Interviewer: The target is a phage tail assembly chaperone from Paenibacillus, possibly just one domain: MTKKLTVAELLKMKDSLVNRKETTKNLYVESLASEITIKELPASIIEEATGMEERSDEYALLYGVSEPNLRDASLLAAYECNEPTDIVVKLFKVGEIKAIAGELMKLSGYGIDAVKVVDKQIKN

The starting binder is a nanobody: EVQLVESGGGLVQAGDSLRLSCTASGRTLSRYSVAWFRQAPGKEREFVSVIDASSGSTDYADSVRGRFSISADSAKNTVYLQMNSLKPEDTAVYYCAVTPVDGIGPEEFKGLYFHWGQGTQVTVSS

Predicted structure:
């Protein structure tokens, strides 16, 4: 039996929800033989990425990869980047970019299991 | 999309002060490093100052160091450039620009700034 959320429960949960830290996850990147850390993206970053004509996934990685810091100026200079998203293209393979972006979206609540329709009748 | 609006420009006398404001709509400036650039007639756009998003540290072009001060008010989503002891050679259109890059300095490539304001004119008469 699923429990229905109430206003009273939300009032009790306020501090934990308002002060909730961004979730993170470690990913192993085979081509780099190394782990990276990704974090939950704010809605504003997702909105910026979806509004871009191109490189929306790359933009998401710039903010979504929390370690290493892909936005470090010395890193971009060393790789001779002409614009910020160049670093993502220079470090990761196309398929890795897609996979990491997918994990960022899942971490940010876009997973198939984030919301389910509740049906009181179960048919098999 | 980020939209940047500069304000506070005007005509002043040498030795006067001005404060420029850069306000963003729809986005939080504190996620970006924010810089001021300026462009005098017939010259290339040049770096003036930057405030780093992650550390809050600041840097300045040598020509303005000690006279100009950059600061941020995250509650107002605004970055300020305080310009003291203004000189005629400070006359220019001043632009704010943002970058996701951390630790960016005066010599960094201008292409790393992906949003620019439309500019505000500062004119310093002798």
């Amino acid at each position: 039996m699923t429990k229905k959320l109430t206003v009273a429960e939300l009032l009790k949960m306020k501090d934990s929800l308002v002060n909730r830290k961004e979730t993170t996850k470690n990913l192993y990147v085979e081509s780099l033989a190394s782990e990276i850390t990704i974090k939950e993206l704010p809605a504003s970053i997702i909105e910026e990425a979806t509004g871009m004509e191109e490189r929306s996934d790359e933009y998401a990685l710039l903010y979504g990869v929390s370690e290493p810091n892909l936005r470090d100026a010395s890193l971009l200079a060393a790789y001779e980047c002409n614009e910020p998203t160049d670093i993502v293209v220079k470090l990761f393979k196309v398929g890795e970019i897609k996979a990491i972006a997918g994990e960022l979206m899942k971490l940010s609540g876009y997973g198939i299991d984030a919301v389910k329709v509740v049906d009181k009748q179960i048919k098999n | 999309e980020v939209q940047l609006v500069e304000s506070g420009g005007g005509l002043v006398q040498a030795g006067d002060s001005l404060r420029l404001s850069c306000t963003a709509s729809g986005r939080t400036l504190s996620r970006y490093s924010v810089a001021w650039f300026r462009q005098a007639p017939g010259k290339e756009r040049e770096f003036v100052s930057v405030i780093d998003a992650s550390s809050g540290s600041t840097d300045y072009a040598d020509s303005v160091r000690g006279r100009f001060s950059i600061s941020a008010d995250s509650a107002k989503n605004t970055v300020y450039l305080q310009m003291n002891s203004l000189k005629p050679e400070d006359t220019a259109v001043y632009y704010c620009a943002v970058t996701p890059v951390d630790g960016i300095g005066p010599e960094e490539f201008k292409g790393l700034y992906f949003h620019w304001g439309q500019g505000t004119q500062v004119t310093v008469s002798s």

With each chain numbered sequentially, how does it sit?

Designer: All structures and outcomes here are computed, and none is backed by experiment. In the binder's CDR1, R27 forms a salt bridge with target E48, R31 lies against target P42 and I45, and Y32 hydrogen-bonds to target E48 and Y59. In CDR3, P100 and V101 cover a largely nonpolar patch including target Y63, L76 and P84, while D102 pairs backbones with target R71 and A73.

Interviewer: Is R31Y/S54E predicted to make this binder stickier?

Designer: Yes, stickier, and it becomes the baseline. Binder Y31 still rests on target P42 and I45, trading arginine's hydrogen bond to target S44 for a backbone bond to target Y63. A ring may suit that nonpolar surface, but the credit can't be separated from E54, in CDR2, which makes no lasting contact.

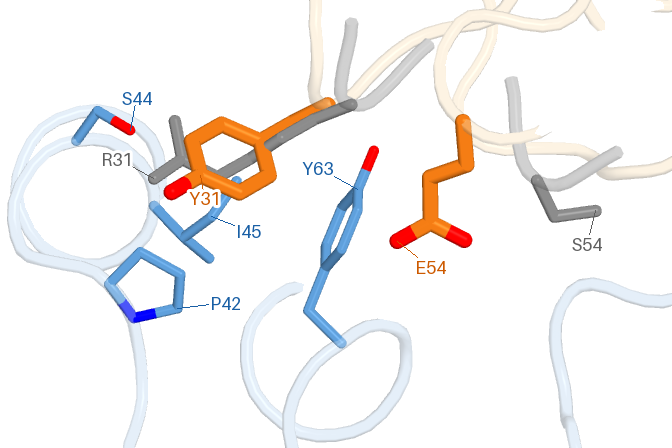
R31Y/S54E near target P42, S44, I45 and Y63, with old side chains gray, new ones orange and target residues blue. These views use one predicted model apiece and draw its polar contacts as dashes; the text goes by what most predictions agree on, which may be fewer bonds.

Interviewer: Is predicted binding with P100V/F114L stronger or weaker?

Designer: Much weaker, with no reliable pose. Binder P100 was nestled against target L62, Y63 and P84, and F114 against target Y59. Losing proline's rigidity, the aromatic ring or both could be responsible.

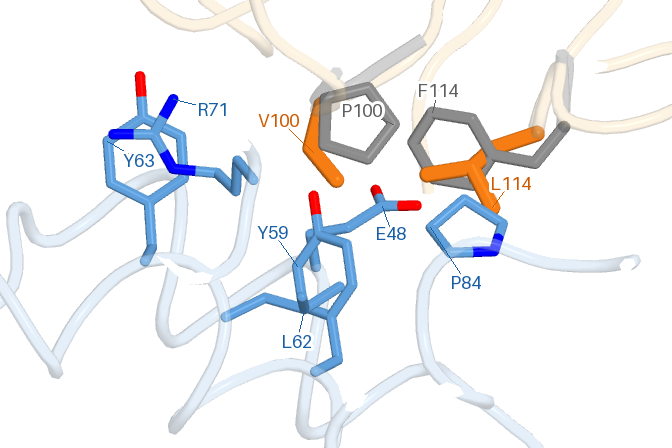
P100V/F114L with target Y59, L62, Y63 and P84.

Interviewer: Does I104S model as a stronger binder than the baseline, or a weaker one?

Designer: A weaker one. This CDR3 isoleucine only grazes target A73, and serine has no persistent contact. So small a loss explains little; isoleucine may help shape the loop.

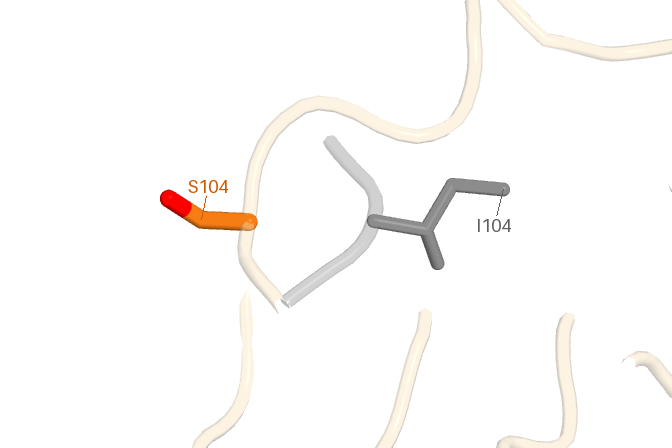
I104S, with the old binder laid onto the new pose and no target residue close enough to draw.

Interviewer: Is T28D/V101M worth synthesizing for tighter binding?

Designer: Likely yes: predicted binding improves, and both substitutions carry forward. Binder M101 keeps valine's contacts with target A73, L76 and P84 and extends to target R71, D72 and I87. Its long, flexible side chain plausibly fills the patch better. Binder D28 just brushes target S44, and E54 now meets target R71, so methionine may not act alone.

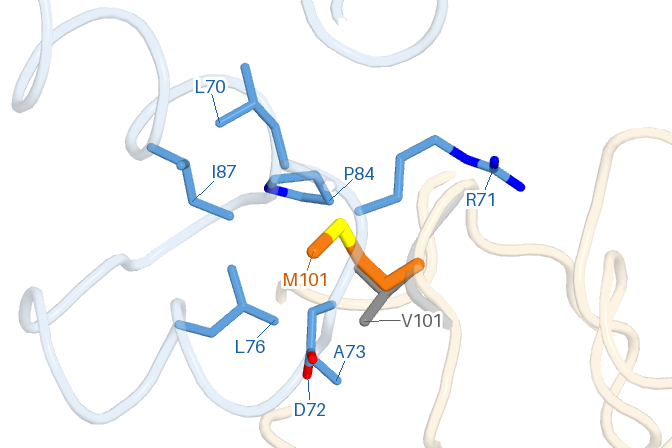
V101M among target R71, D72, A73, L76, P84 and I87.

Interviewer: Should R27S/E54L make it stickier?

Designer: No, it is predicted to be about equally sticky, so the baseline stays. The binder gives up salt bridges to target E48 and R71. However, its S27 hydrogen-bonds to target S44 and its L54 still leans on target R71, which may compensate.

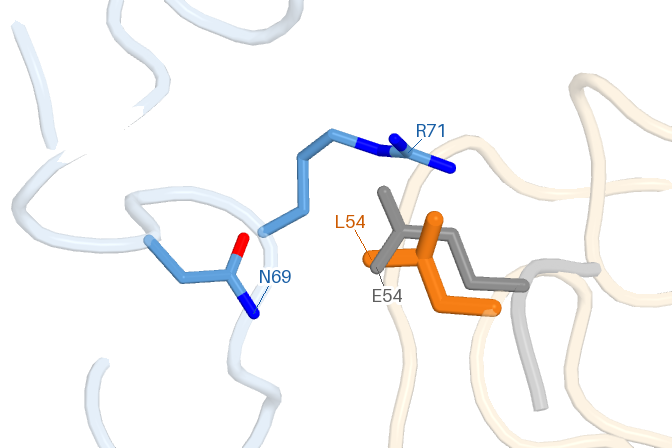
E54L beside target N69 and R71.

Interviewer: Stronger or weaker for D102R/E108R?

Designer: Far weaker in the prediction, and no dependable pose emerges. Binder D102 had a salt bridge with target R71, while E108 had no regular contact. Reversing both charges could repel that arginine or disturb CDR3.

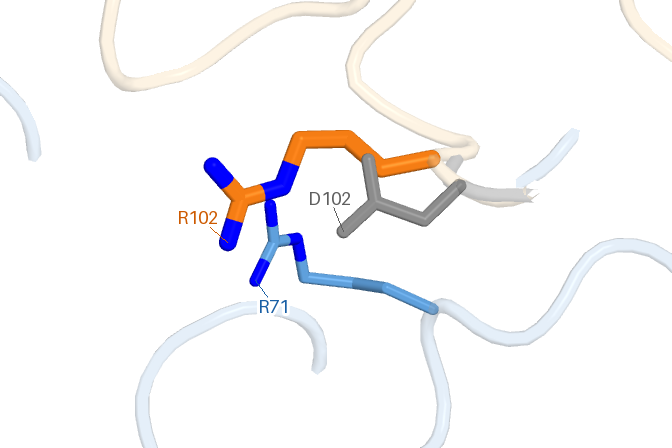
D102R beside target R71, with the variant laid onto the earlier design's pose.

Interviewer: Is D102R/I104S the stronger or weaker binder against the baseline?

Designer: The weaker, by a wide predicted margin. Binder R102 preserves the backbone pairing with target R71 and A73, but like charges now sit where the salt bridge was. S104 still skims target A73. Since I104S hurt on its own, arginine can't take all the blame.

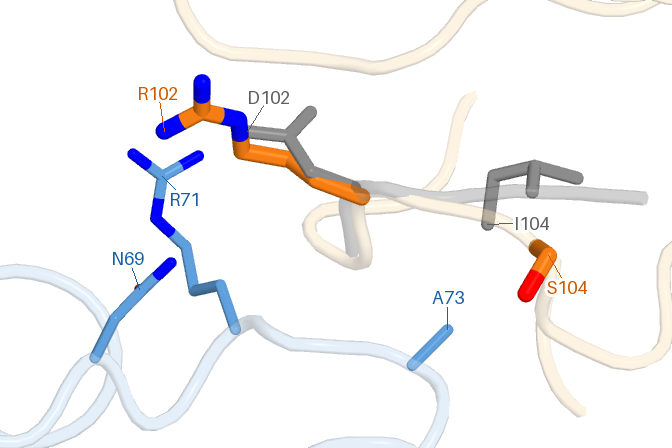
D102R/I104S with target N69, R71 and A73.

Interviewer: Would Y31F/P100S be worth making?

Designer: No, it is expected to bind far worse and has no trustworthy pose. Binder position 31 loses only a hydroxyl, whereas position 100 swaps a rigid ring against target L62, Y63 and P84 for a small polar group. I suspect the proline loss, though it isn't isolated.

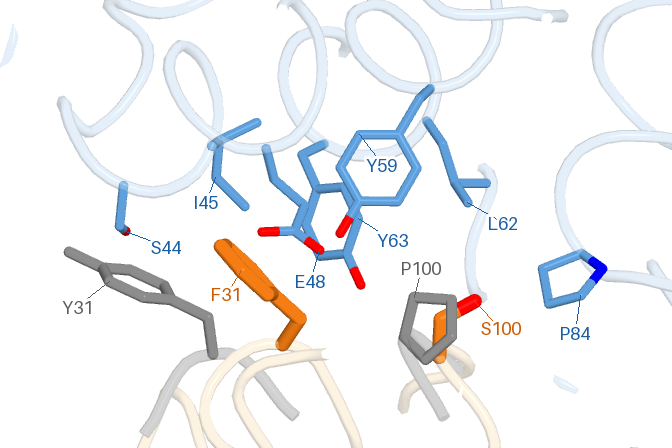
Y31F/P100S with target I45, L62, Y63 and P84.

Interviewer: Does Y31F/Y32D add stickiness?

Designer: No, modelled binding is about equal, and neither substitution is kept. Binder F31 still covers target P42 and I45, so the hydroxyl looks dispensable. D32 exchanges tyrosine's hydrogen bonds to target E48 and Y59 for a bond to target Y63, while binder R27 picks up bonds to target Y59 and Y63.

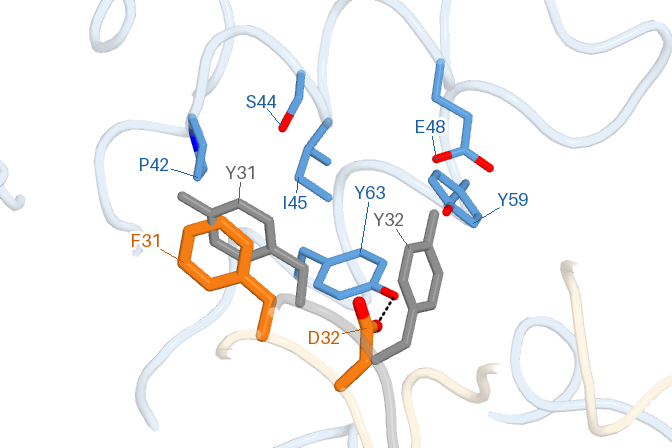
Y31F/Y32D with target P42, I45, E48, Y59 and Y63.

Interviewer: Which word fits Y32E/D102R, stronger or weaker?

Designer: Stronger, by prediction, making this the new baseline. Binder E32 leaves target E48 and Y59 to lie against and hydrogen-bond with target Y63, and binder R27 gains contacts with target S44, I45 and Y63. R102 loses the salt bridge but keeps the backbone pairing and rests along target R71. Given its earlier failures, arginine's effect seems to depend on its partners; the CDR1 rearrangement may supply the gain.

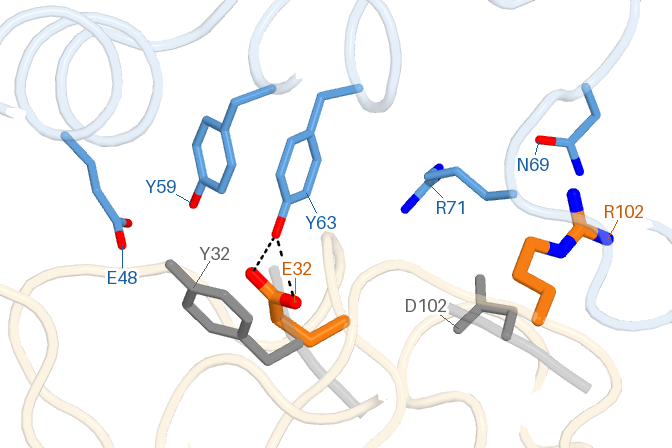
Y32E/D102R with target E48, Y59, Y63 and R71.

Interviewer: Does G26K/P100Y come out as a stronger binder or a weaker one?

Designer: A much weaker one in the model. Binder K26 loses glycine's light touch on target S44. Y100 reaches target L76 but loses proline's contact with target Y63 and backbone bond to target R71. The pose shifts, perhaps because tyrosine is too bulky here.

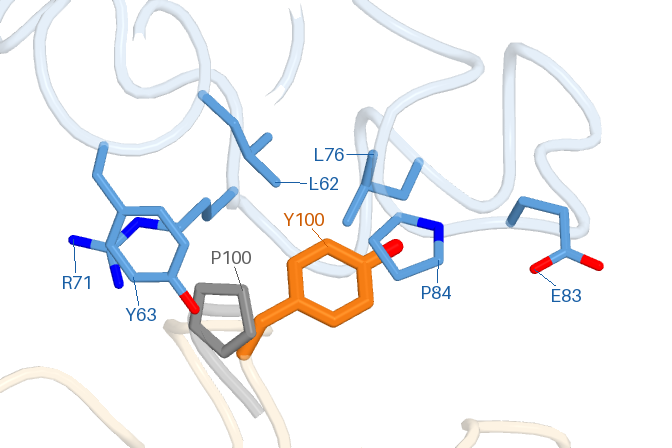
P100Y with target L62, Y63, R71, L76 and P84.

Interviewer: Is I104S worth synthesizing on this baseline?

Designer: No, predicted binding is far worse. Either side chain only grazes target A73, and binder R27 slips off target I45. Those changes hardly account for the drop, again suggesting that isoleucine supports the loop.

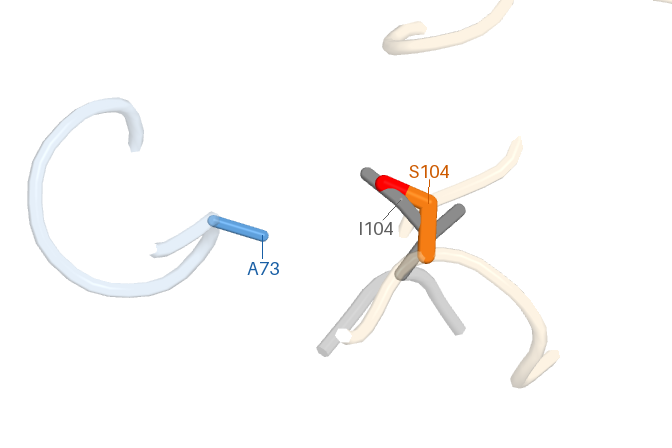
I104S beside target A73.

Interviewer: Is F109Q/L112W expected to be stickier?

Designer: No, less sticky. In CDR3, W112 spreads over target A73, L76, A77, E83 and P84, much more than leucine did. But Q109 only brushes target C81 and N82, where phenylalanine lay against target N82 and E83, and binder M101 loses target R71 and D72. Tryptophan may crowd its neighbours, or the missing phenylalanine may outweigh it.

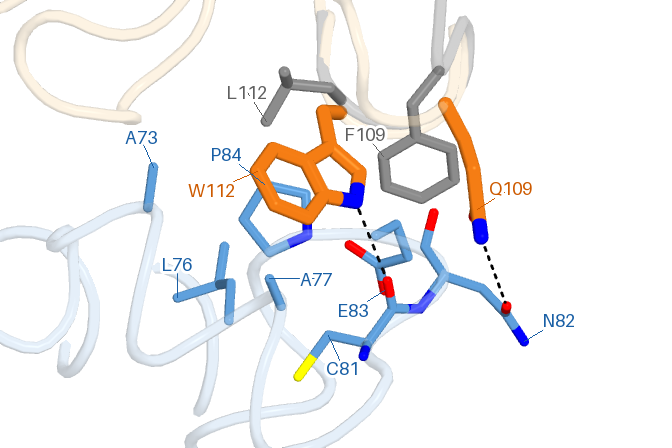
F109Q/L112W with target A73, L76, A77, C81, N82, E83 and P84.

Interviewer: And F114Q, stronger or weaker?

Designer: Stronger in the prediction, and it joins the baseline. The binder's phenylalanine sat against target Y59, L62 and P84; glutamine instead hydrogen-bonds to the backbone of target N82 and contacts target E83. An amide plausibly suits that polar loop. Meanwhile, binder R27 settles onto target Y59 and D28 bonds to target S44.

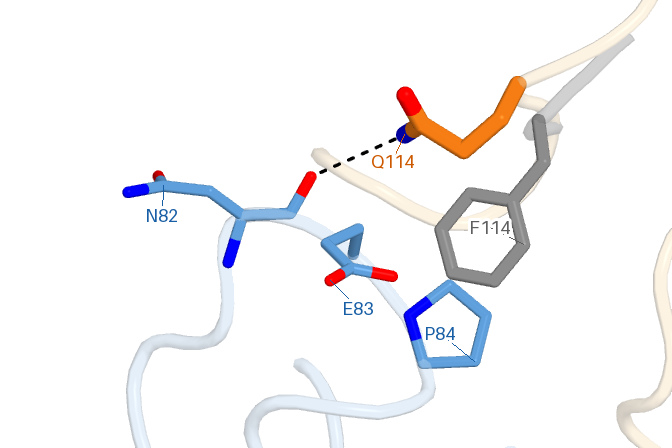
F114Q near target N82, E83 and P84, with the old binder laid onto the new pose.

Interviewer: Which describes I104Y/Q114A, a stronger binder or a weaker one?

Designer: A far weaker one, as modelled. Neither new side chain stays in touch with the target. Alanine can't make glutamine's hydrogen bond, and binder K110 also loses its bond to target N82. Replacing I104 may add to the damage.

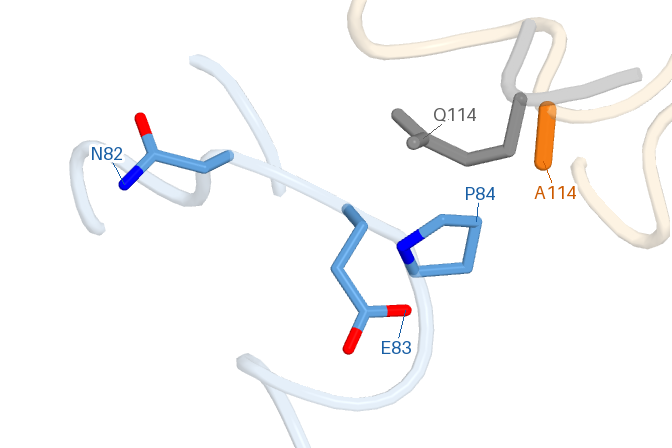
Q114A near target N82, E83 and P84.

Interviewer: Is F109K worth making?

Designer: No, it is predicted to bind much worse. In this baseline, binder F109 lies on target A73 and A77, while lysine finds no stable contact. Those small nonpolar residues probably suit a ring better than a charged chain.

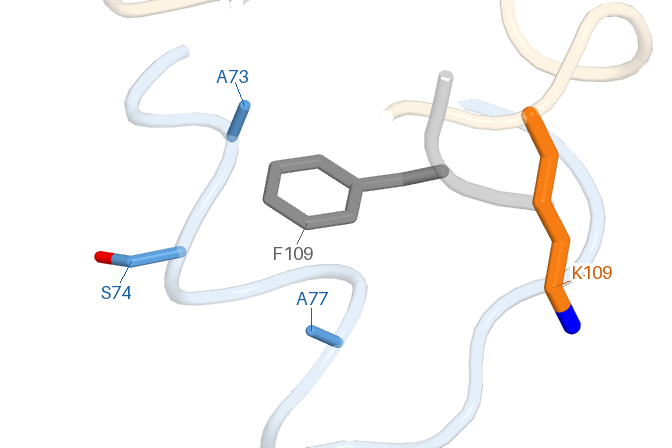
F109K near target A73, S74 and A77.

Interviewer: Does S57R/G111S make it stickier?

Designer: No, far less sticky by prediction. Binder position 57, in CDR2, stays clear of the target either way. S111 bonds to the backbone of target N82, but binder K110 and Q114 lose their bonds to that residue. Glycine's small size or flexibility may let CDR3 fit there, although R57 could also contribute.

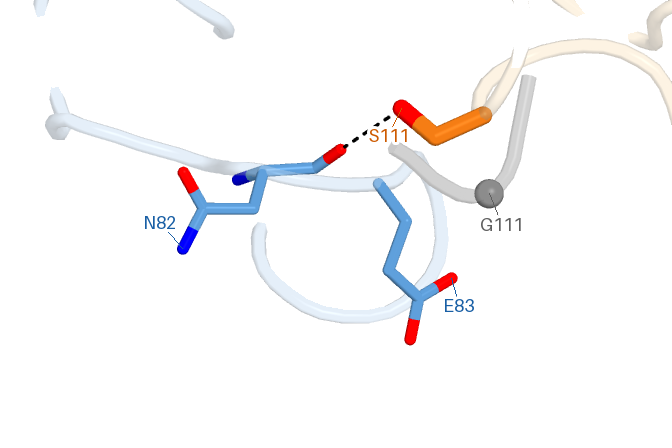
G111S beside target N82 and E83, with the old binder laid onto the new pose.

Interviewer: Stronger or weaker with I104S/F109K?

Designer: Much weaker predicted binding, as with each substitution alone. Binder S104 only skims target A73 and S74, and K109 leaves the target's alanines for the backbone of target C81. The pose moves, and binder R27 and D28 lose contacts with target Y59 and S44, respectively.

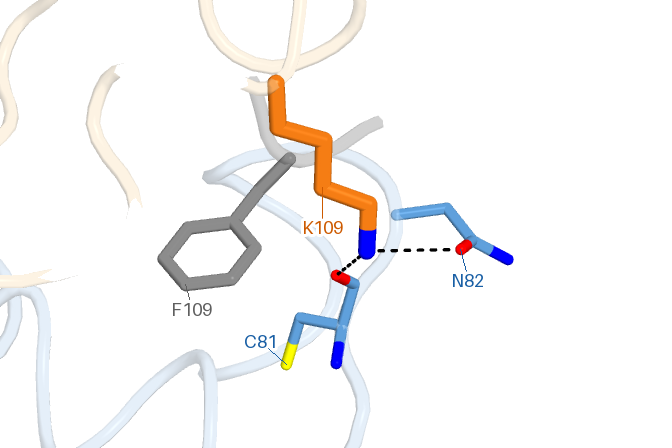
F109K near target C81 and N82, with the old binder laid onto the new pose.

Interviewer: Which candidate is best overall?

Designer: The one carrying T28D/R31Y/Y32E/S54E/V101M/D102R/F114Q, which has a confidently modelled interface and far better predicted binding than the start: EVQLVESGGGLVQAGDSLRLSCTASGRDLSYESVAWFRQAPGKEREFVSVIDAESGSTDYADSVRGRFSISADSAKNTVYLQMNSLKPEDTAVYYCAVTPMRGIGPEEFKGLYQHWGQGTQVTVSS

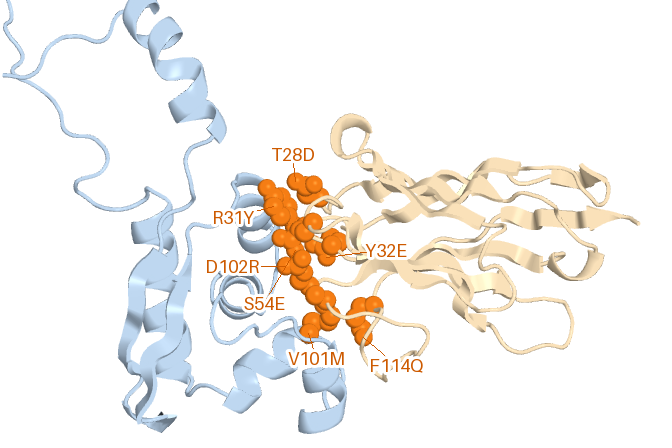
The final complex, with the target pale blue, the binder pale orange and side chains that differ from the start as orange spheres.

Interviewer: What does this target want from a binder?

Designer: The predictions favor a nonpolar centre: binder P100 against target L62, Y63 and P84, M101 reaching target L76 and I87, and F109 over target A73 and A77. Binder position 102 supplies backbone pairing with target R71 and A73, and its preferred charge depends on context. In CDR1, they favor an aromatic residue at 31 over target P42 and I45, with D28 and E32 bonding to target S44 and Y63. Near target N82, they favor binder Q114 and K110 as hydrogen-bond partners.

They argue against serine at binder 104, despite how little that position touches, and against lysine at 109. Replacing binder P100 or G111 also looks risky, though those changes always came with another substitution. Extra contacts, as with W112, don't ensure better predicted binding when neighbouring ones are lost.